# Fitting a nanobody to SlyA

This site on SlyA, a transcriptional regulator from Coriobacteriales, mixes oily side chains with charged ones. A nanobody must cover the first kind without burying the second unpaired. Every structure and binding effect here is computed rather than measured.

Target: MVPEDAAGPLFKVINERMQASADADLKEQGLTFAQSQVIVYLIEHAGRALQKEIETSLKVSHPTVSGLVSRLEKNGFVRTWVAEDDRRNKVVELTDKAHDAGDRMRATMRERDRELLAGLDEREQTELIRMLRRIYANVCKQ

Starting nanobody: DVQLQESGGGLVQAGGSLRLSCAASGSLSDFFAVGWWRQAPGKEREFVARISVWSGIILADSVKGRFTISIDSAENTLALQMNRLKPEDTAVYYCFAANFRAYWGQGTQVTVSS

Here is the predicted structure of the unmutated complex.
Amino acid sequence: MVPEDAAGPLFKVINERMQASADADLKEQGLTFAQSQVIVYLIEHAGRALQKEIETSLKVSHPTVSGLVSRLEKNGFVRTWVAEDDRRNKVVELTDKAHDAGDRMRATMRERDRELLAGLDEREQTELIRMLRRIYANVCKQ
Amino acid sequence: DVQLQESGGGLVQAGGSLRLSCAASGSLSDFFAVGWWRQAPGKEREFVARISVWSGIILADSVKGRFTISIDSAENTLALQMNRLKPEDTAVYYCFAANFRAYWGQGTQVTVSS
């Protein structure tokens, strides 16, 4: 069902559809959503992090993150090692394996953004972004 | 590969401002995340600010309200506007850009004298 006039339901449906598209793109790259959250964290932290930091940030148990990281390493997306000064500090780092996949994913995200805004001219797109930034600010107030 | 070049560092008095720029050999819109880290003498490299397609603009608590991060799409540059600088902001500042791989600039020295 498509929401008619309310902003909240529209945002919900739009977000759900955008997330489903992102999940399909990840699946083509051999990634689950849970694995992608690890990858996103690593990308946002310049490609490297302690596994403990990932566990804390994603609020996911040590065994679960260990499993995700192990599968990512087996598939070549990350490498791991234990820090020299503390064997309990496992480091997780992105590899170069998915460089082409990363480029394809970014291009796909841009194409989907273009499709999302199809039918809006440049002026309408500019005004839409202005309005969305205002709504974003309202949601992020203290 | 991708090359990042920082500029705009220098010596400034406490309370002053500096604007750092980072030029990329590839389009900055091709990355999932871009941002700035810094490293003070004798300390580990620490996060300053980033722009991410997932989380938007994130700033470290120590610089919120003083620093602003932005992308100039026309110039294809990443900028860090640093206001109300403090001696503890003294560091080498590194630009980064990341897809499934992270790329770093060479760094630019920022020195804040009291």
């Amino acid at each position: 069902m498509v929401p008619e006039d309310a902003a909240g339901p529209l945002f919900k449906v739009i977000n759900e559809r955008m997330q489903a598209s992102a999940d399909a793109d990840l699946k083509e790259q051999g990634l689950t959503f849970a694995q992608s959250q690890v990858i996103v964290y690593l990308i946002e932290h310049a490609g490297r992090a302690l596994q403990k930091e990932i566990e804390t940030s994603l609020k996911v148990s040590h065994p679960t993150v260990s499993g995700l990281v192990s599968r990512l390493e087996k598939n070549g997306f990350v490498r791991t090692w234990v820090a020299e000064d503390d064997r309990r500090n496992k480091v997780v780092e992105l590899t170069d394996k998915a460089h082409d996949a990363g480029d394809r994913m970014r291009a796909t995200m841009r194409e989907r953004d273009r499709e999302l805004l199809a039918g809006l001219d440049e002026r309408e797109q500019t005004e839409l972004i202005r309005m969305l930034r205002r709504i974003y600010a309202n949601v992020c107030k203290q | 590969d991708v090359q990042l070049q920082e500029s705009g560092g220098g010596l400034v008095q406490a309370g002053g401002s500096l604007r750092l720029s980072c030029a990329a050999s590839g389009s900055l819109s091709d990355f999932f995340a871009v941002g700035w880290w810094r490293q003070a003498p004798g300390k580990e490299r620490e996060f300053v600010a980033r722009i991410s397609v997932w989380s938007g603009i994130i700033l470290a608590d120590s610089v919120k309200g003083r620093f602003t991060i932005s992308i100039d799409s026309a110039e294809n540059t990443l900028a860090l506007q640093m206001n109300r600088l403090k001696p503890e902001d003294t560091a080498v500042y590194y630009c980064f850009a990341a897809n499934f791989r992270a790329y770093w600039g060479q760094g630019t020295q920022v020195t804040v004298s009291s």

Numbering runs sequentially along each chain, without an antibody scheme. Residues belong to the nanobody unless marked as SlyA's. The parent sequence is the best design so far.

## Design 1

Problem: Arg50 and Arg101 form salt bridges with SlyA's Glu44 and Asp96. Asn99 grazes SlyA's Ile43, and Phe100 lies against its Ile39, Phe77 and Met105. Are R50K, N99D, F100Y and R101N predicted to mature affinity?

Solution: No, predicted affinity erodes. Lys50 keeps its bridge, but Asn101 loses contact, and the pose shifts as Tyr100 hydrogen-bonds to SlyA's Asp103. Abandoning the oily pocket may contribute.

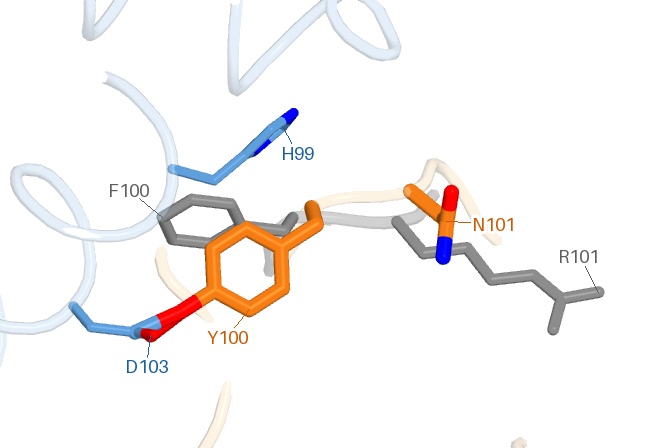
F100Y and R101N near SlyA's His99 and Asp103, with the old binder overlaid on the new pose, old side chains gray, new ones orange and target residues blue. In every panel, a dashed line is a polar contact in that particular model; the text goes by what most predictions agree on, which may be fewer bonds.

## Design 2

Problem: Asp30 pairs with SlyA's Arg110, and Phe32 covers its Ile43, Met105, Arg106 and Met109. Ala33 and Tyr103 make only glancing contact. Do D30Q, F32L, A33N and Y103L improve on the parent sequence?

Solution: No, they are a predicted step backward. Asn33 gains hydrogen bonds to SlyA's backbone, but the salt bridge goes and Leu32 retains only SlyA's Arg106. Lost hydrophobic cover plausibly outweighs the gain.

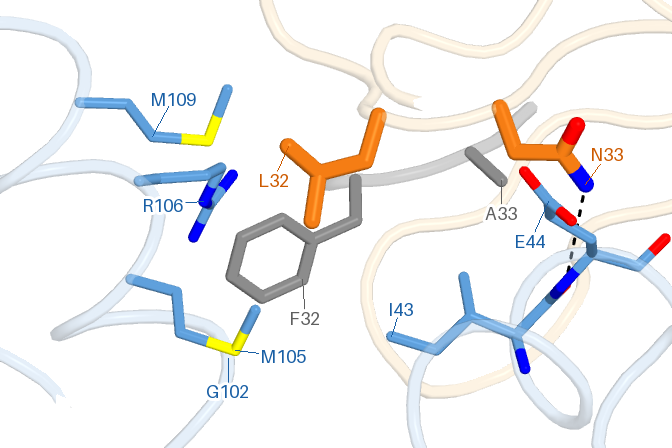
F32L and A33N with SlyA's Ile43, Glu44, Met105, Arg106 and Met109.

## Design 3

Problem: Phe31 brushes SlyA's Arg106, and Phe96 rests on its Ala46. Keep or cut F31L with F96S?

Solution: Cut; predicted binding worsens. No reliable pose emerges, so contacts cannot explain why, though removing aromatic bulk might loosen the loops.

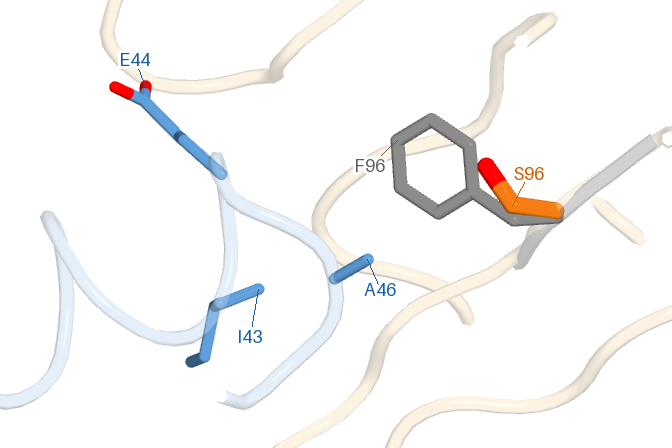
F96S, overlaid on the parent's pose, near SlyA's Ile43, Glu44 and Ala46.

## Design 4

Problem: Ser52 hydrogen-bonds to SlyA's Glu44, and Phe100 occupies the pocket by its Ile39. Is S52F with F100L affinity-enhancing, reducing or neutral?

Solution: Strongly affinity-reducing, by prediction, with an uncertain pose. Phenylalanine cannot replace serine's hydrogen bond, and leucine probably fills the pocket less well.

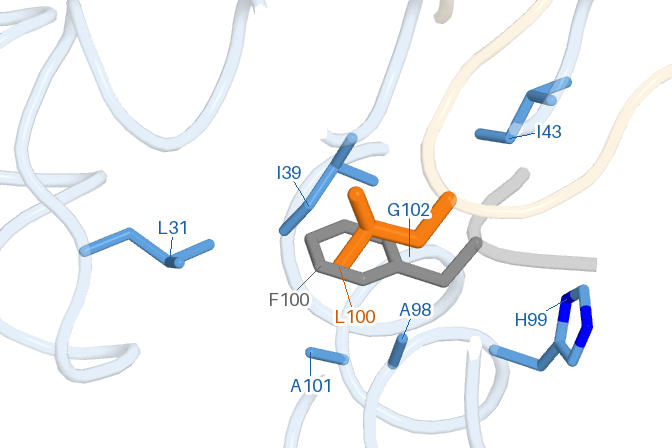
F100L among SlyA's Leu31, Ile39, Ile43 and Ala101.

## Design 5

Problem: Phe31 skims SlyA's Arg106, and Ala98 sits against its Ile43. What affinity change is expected from F31L with A98R?

Solution: A large decrease, without a dependable pose. A long, charged arginine may not fit where a methyl group meets an oily surface.

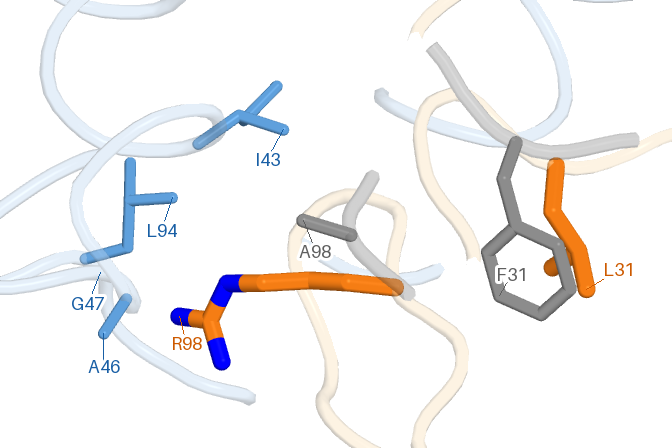
A98R and F31L, shown with SlyA's Ile43, Ala46 and Leu94.

## Design 6

Problem: Phe32 spans SlyA's Ile43, Met105, Arg106 and Met109, while Trp54 covers its Val40, Ile43 and Glu44. Is F32L with W54Y predicted to bind more strongly?

Solution: No, predicted binding is weaker. Leu32 keeps only SlyA's Ile43 and Met109, and Tyr54 only its Val40. The smaller side chains apparently cover too little.

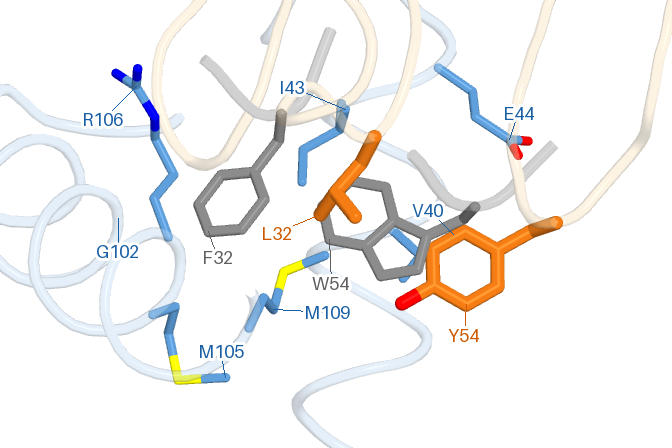
W54Y and F32L with SlyA's Val40, Ile43, Glu44, Met105 and Met109.

## Design 7

Problem: Arg50 and Ser52 both engage SlyA's Glu44. Would R50K with S52Y mature affinity?

Solution: No, predicted affinity erodes sharply, and the pose is unresolved. Lysine preserves the bridge in design 1, so suspicion falls on a ring crowding position 52.

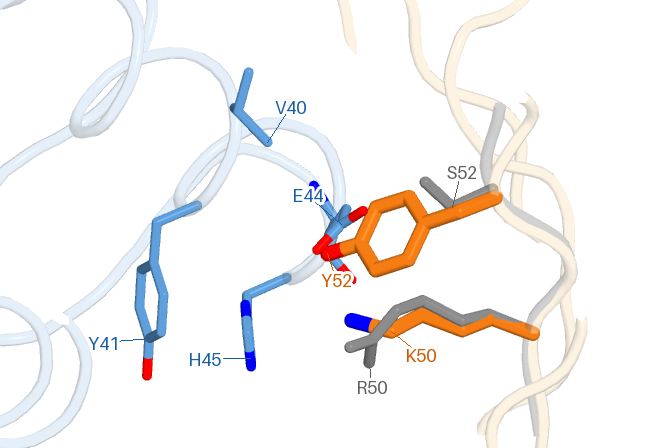
S52Y and R50K, overlaid on the parent's pose, near SlyA's Tyr41, Glu44 and His45.

## Design 8

Problem: Arg50 bridges to SlyA's Glu44, and Ile57 has no lasting contact. Do R50Y and I57D improve on the parent sequence?

Solution: Yes, a predicted improvement, and both carry forward. Tyr50 hydrogen-bonds to SlyA's Glu44 and packs against its His45, while Asp57 hydrogen-bonds to its Tyr136. This wider grip seems to outweigh losing the salt bridges of Arg50 and Arg101.

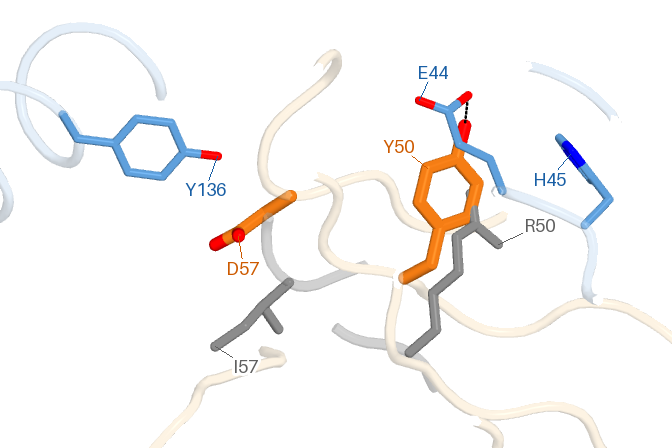
R50Y and I57D with SlyA's Glu44, His45 and Tyr136.

## Design 9

Problem: Ser52 bonds to SlyA's Glu44, and Ala98 touches its Ile43. Arg101 now hydrogen-bonds to SlyA's His99, which Tyr103 grazes. Keep or cut S52Y, A98L, R101S and Y103I?

Solution: Cut; predicted binding worsens greatly. No trustworthy pose remains, but added bulk at 52 and 98 is again a plausible cause.

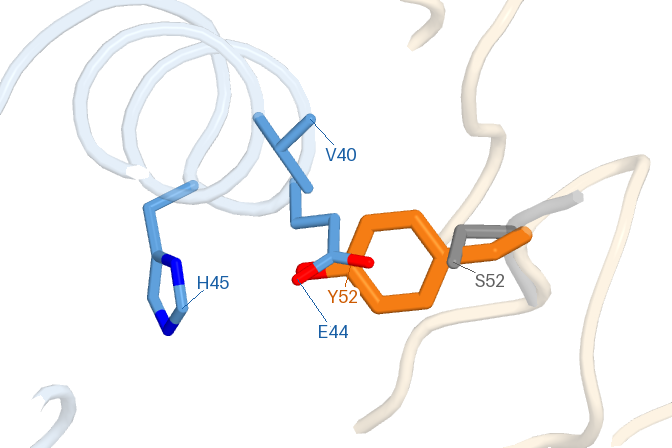
S52Y, overlaid on the parent's pose, near SlyA's Val40, Glu44 and His45.

## Design 10

Problem: Phe32 and Ala33 contact SlyA's Ile43, Ser55 bonds to its Glu44, and Ala102 meets its Ala46. How would you categorise F32G, A33M, S55R and A102Y?

Solution: As strongly affinity-reducing in the prediction, with no settled pose. Deleting a ring while enlarging small residues could create both a cavity and clashes.

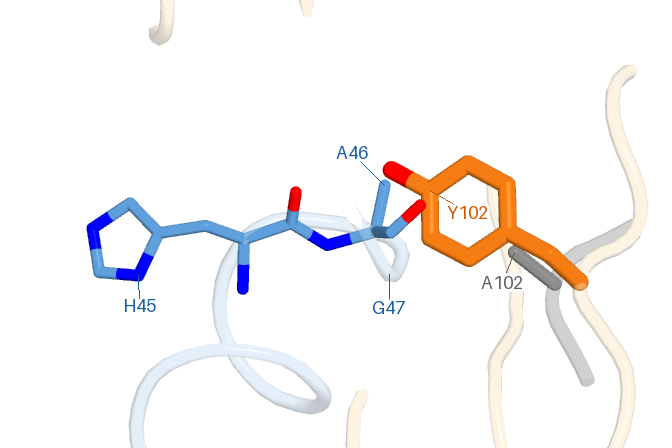
A102Y, overlaid on the parent's pose, near SlyA's His45, Ala46 and Gly47.

## Design 11

Problem: Tyr50 and Ser55 hydrogen-bond to SlyA's Glu44, and Tyr50 also leans on its His45. What affinity change is expected from Y50R with S55T?

Solution: A decrease. Arg50 restores the salt bridge but no longer packs on SlyA's His45, and Thr55 scarcely reaches its Glu44. Charge pairing apparently cannot repay these losses.

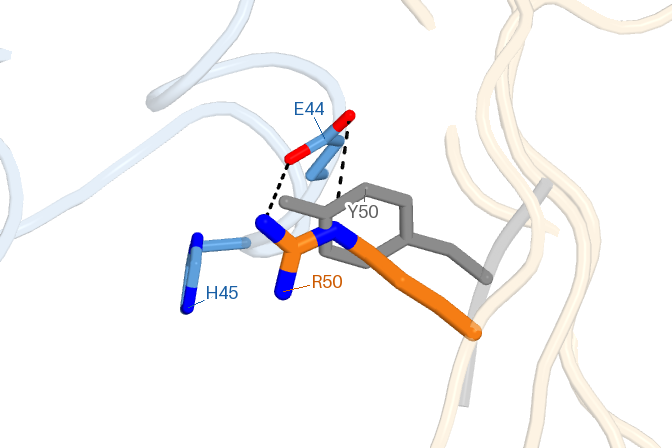
Y50R beside SlyA's Glu44 and His45.

## Design 12

Problem: Asp30 pairs with SlyA's Arg110 and Asp57 bonds to its Tyr136, while Ala98 and Ala102 touch its Ile43 and Ala46. Is the D30F, D57A, A98R, A102L design predicted to bind more strongly?

Solution: No, predicted binding is far weaker, and the pose is doubtful. Crowding at the alanine positions may compound the loss of polar groups.

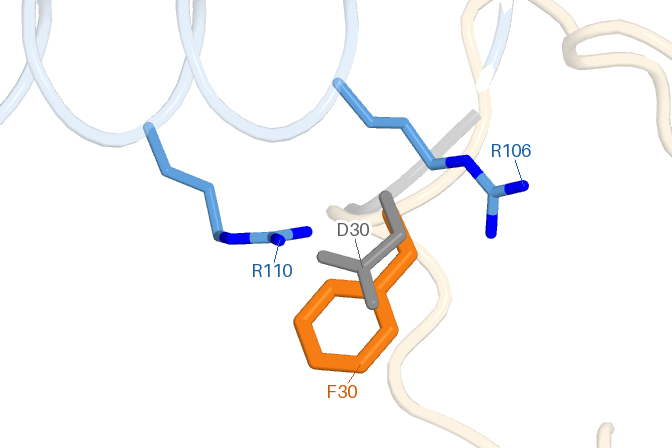
D30F, overlaid on the parent's pose, near SlyA's Arg106 and Arg110.

## Design 13

Problem: Ala33 rests on SlyA's Ile43, and Val53 only brushes its Met109. Would A33V with V53Y mature affinity?

Solution: Yes, predicted affinity matures, and both enter the parent sequence. Val33 reaches SlyA's Ile43 and Glu44, and Tyr53 packs against its Met109. Fuller packing probably helps, although some neighbouring contacts slip.

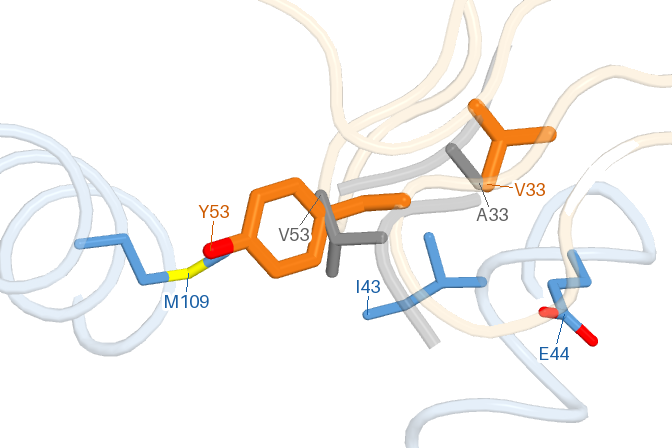
A33V and V53Y with SlyA's Ile43, Glu44 and Met109.

## Design 14

Problem: Asp30 pairs with SlyA's Arg110, Tyr53 touches its Met109, Asn99 meets its Arg106, and Phe100 sits between its Ile39, Leu94 and His99. Do D30Q, Y53V, N99I and F100W improve on the parent sequence?

Solution: Yes, a predicted improvement, and all carry forward. Trp100 adds SlyA's Phe77 and Ala101 and hydrogen-bonds to its Thr95 backbone. Ile99 adds SlyA's Gly102, and Val53 still reaches its Met109. A better-filled pocket may offset Gln30's lost salt bridge, though no mutation is tested alone.

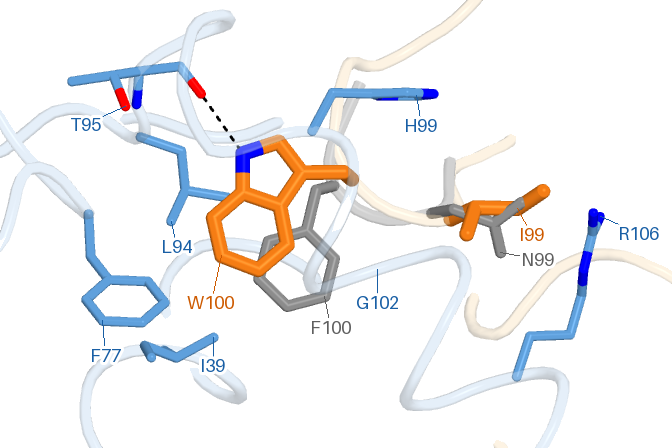
F100W and N99I with SlyA's Ile39, Phe77, Leu94, Thr95, Gly102 and Arg106.

## Design 15

Problem: Phe32 covers SlyA's Met105 and Met109, Tyr50 bonds to its Glu44, Ile99 touches its Gly102 and Arg106, and Trp100 fills the pocket. Keep or cut F32Y, Y50M, I99D and W100L?

Solution: Cut; predicted binding worsens. The pose shifts, with Tyr32 bonding to SlyA's Asp25. Met50 and Leu100 cannot make their predecessors' hydrogen bonds, and Asp99 leaves SlyA's Arg106. The new contacts seem insufficient compensation.

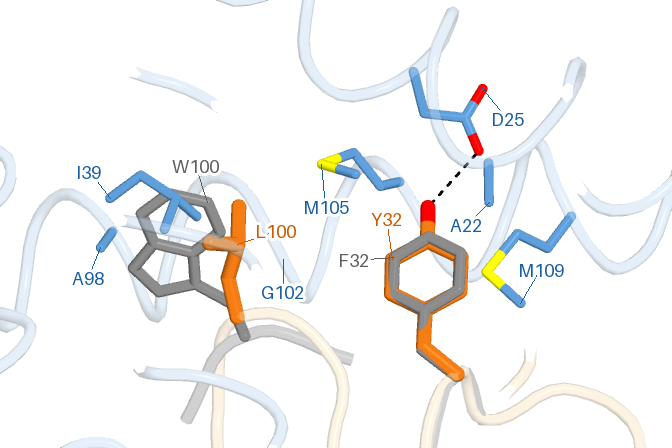
W100L and F32Y near SlyA's Ala22, Asp25, Ile39 and Met105, with the old binder overlaid on the new pose.

## What SlyA wants from a binder

Design 14 is best overall, carrying D30Q, A33V, R50Y, I57D, N99I and F100W. It is predicted to bind far better than the start, with a confidently modelled interface.

Final nanobody: DVQLQESGGGLVQAGGSLRLSCAASGSLSQFFVVGWWRQAPGKEREFVAYISVWSGDILADSVKGRFTISIDSAENTLALQMNRLKPEDTAVYYCFAAIWRAYWGQGTQVTVSS

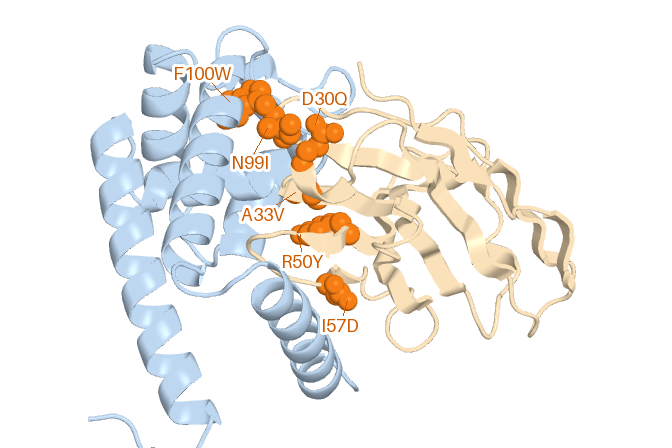
The final complex, with SlyA pale blue, the nanobody pale orange and side chains that differ from the start as orange spheres.

The predictions favor aromatic cover: Trp100 in the pocket lined by SlyA's Ile39, Phe77 and Leu94, and Phe32 and Trp54 over its Ile43 and Met105, supported by Val33 and Ile99. They favor neutral hydroxyls from Tyr50, Ser52 and Ser55 around SlyA's Glu44, and Asp57 beside its Tyr136. The starting salt bridges appear dispensable.

Because the mutations come in groups, individual preferences remain inferences. The predictions suggest avoiding rings at 52, bulk at 98 and 102, and smaller side chains in place of the aromatics at 32, 54 and 100.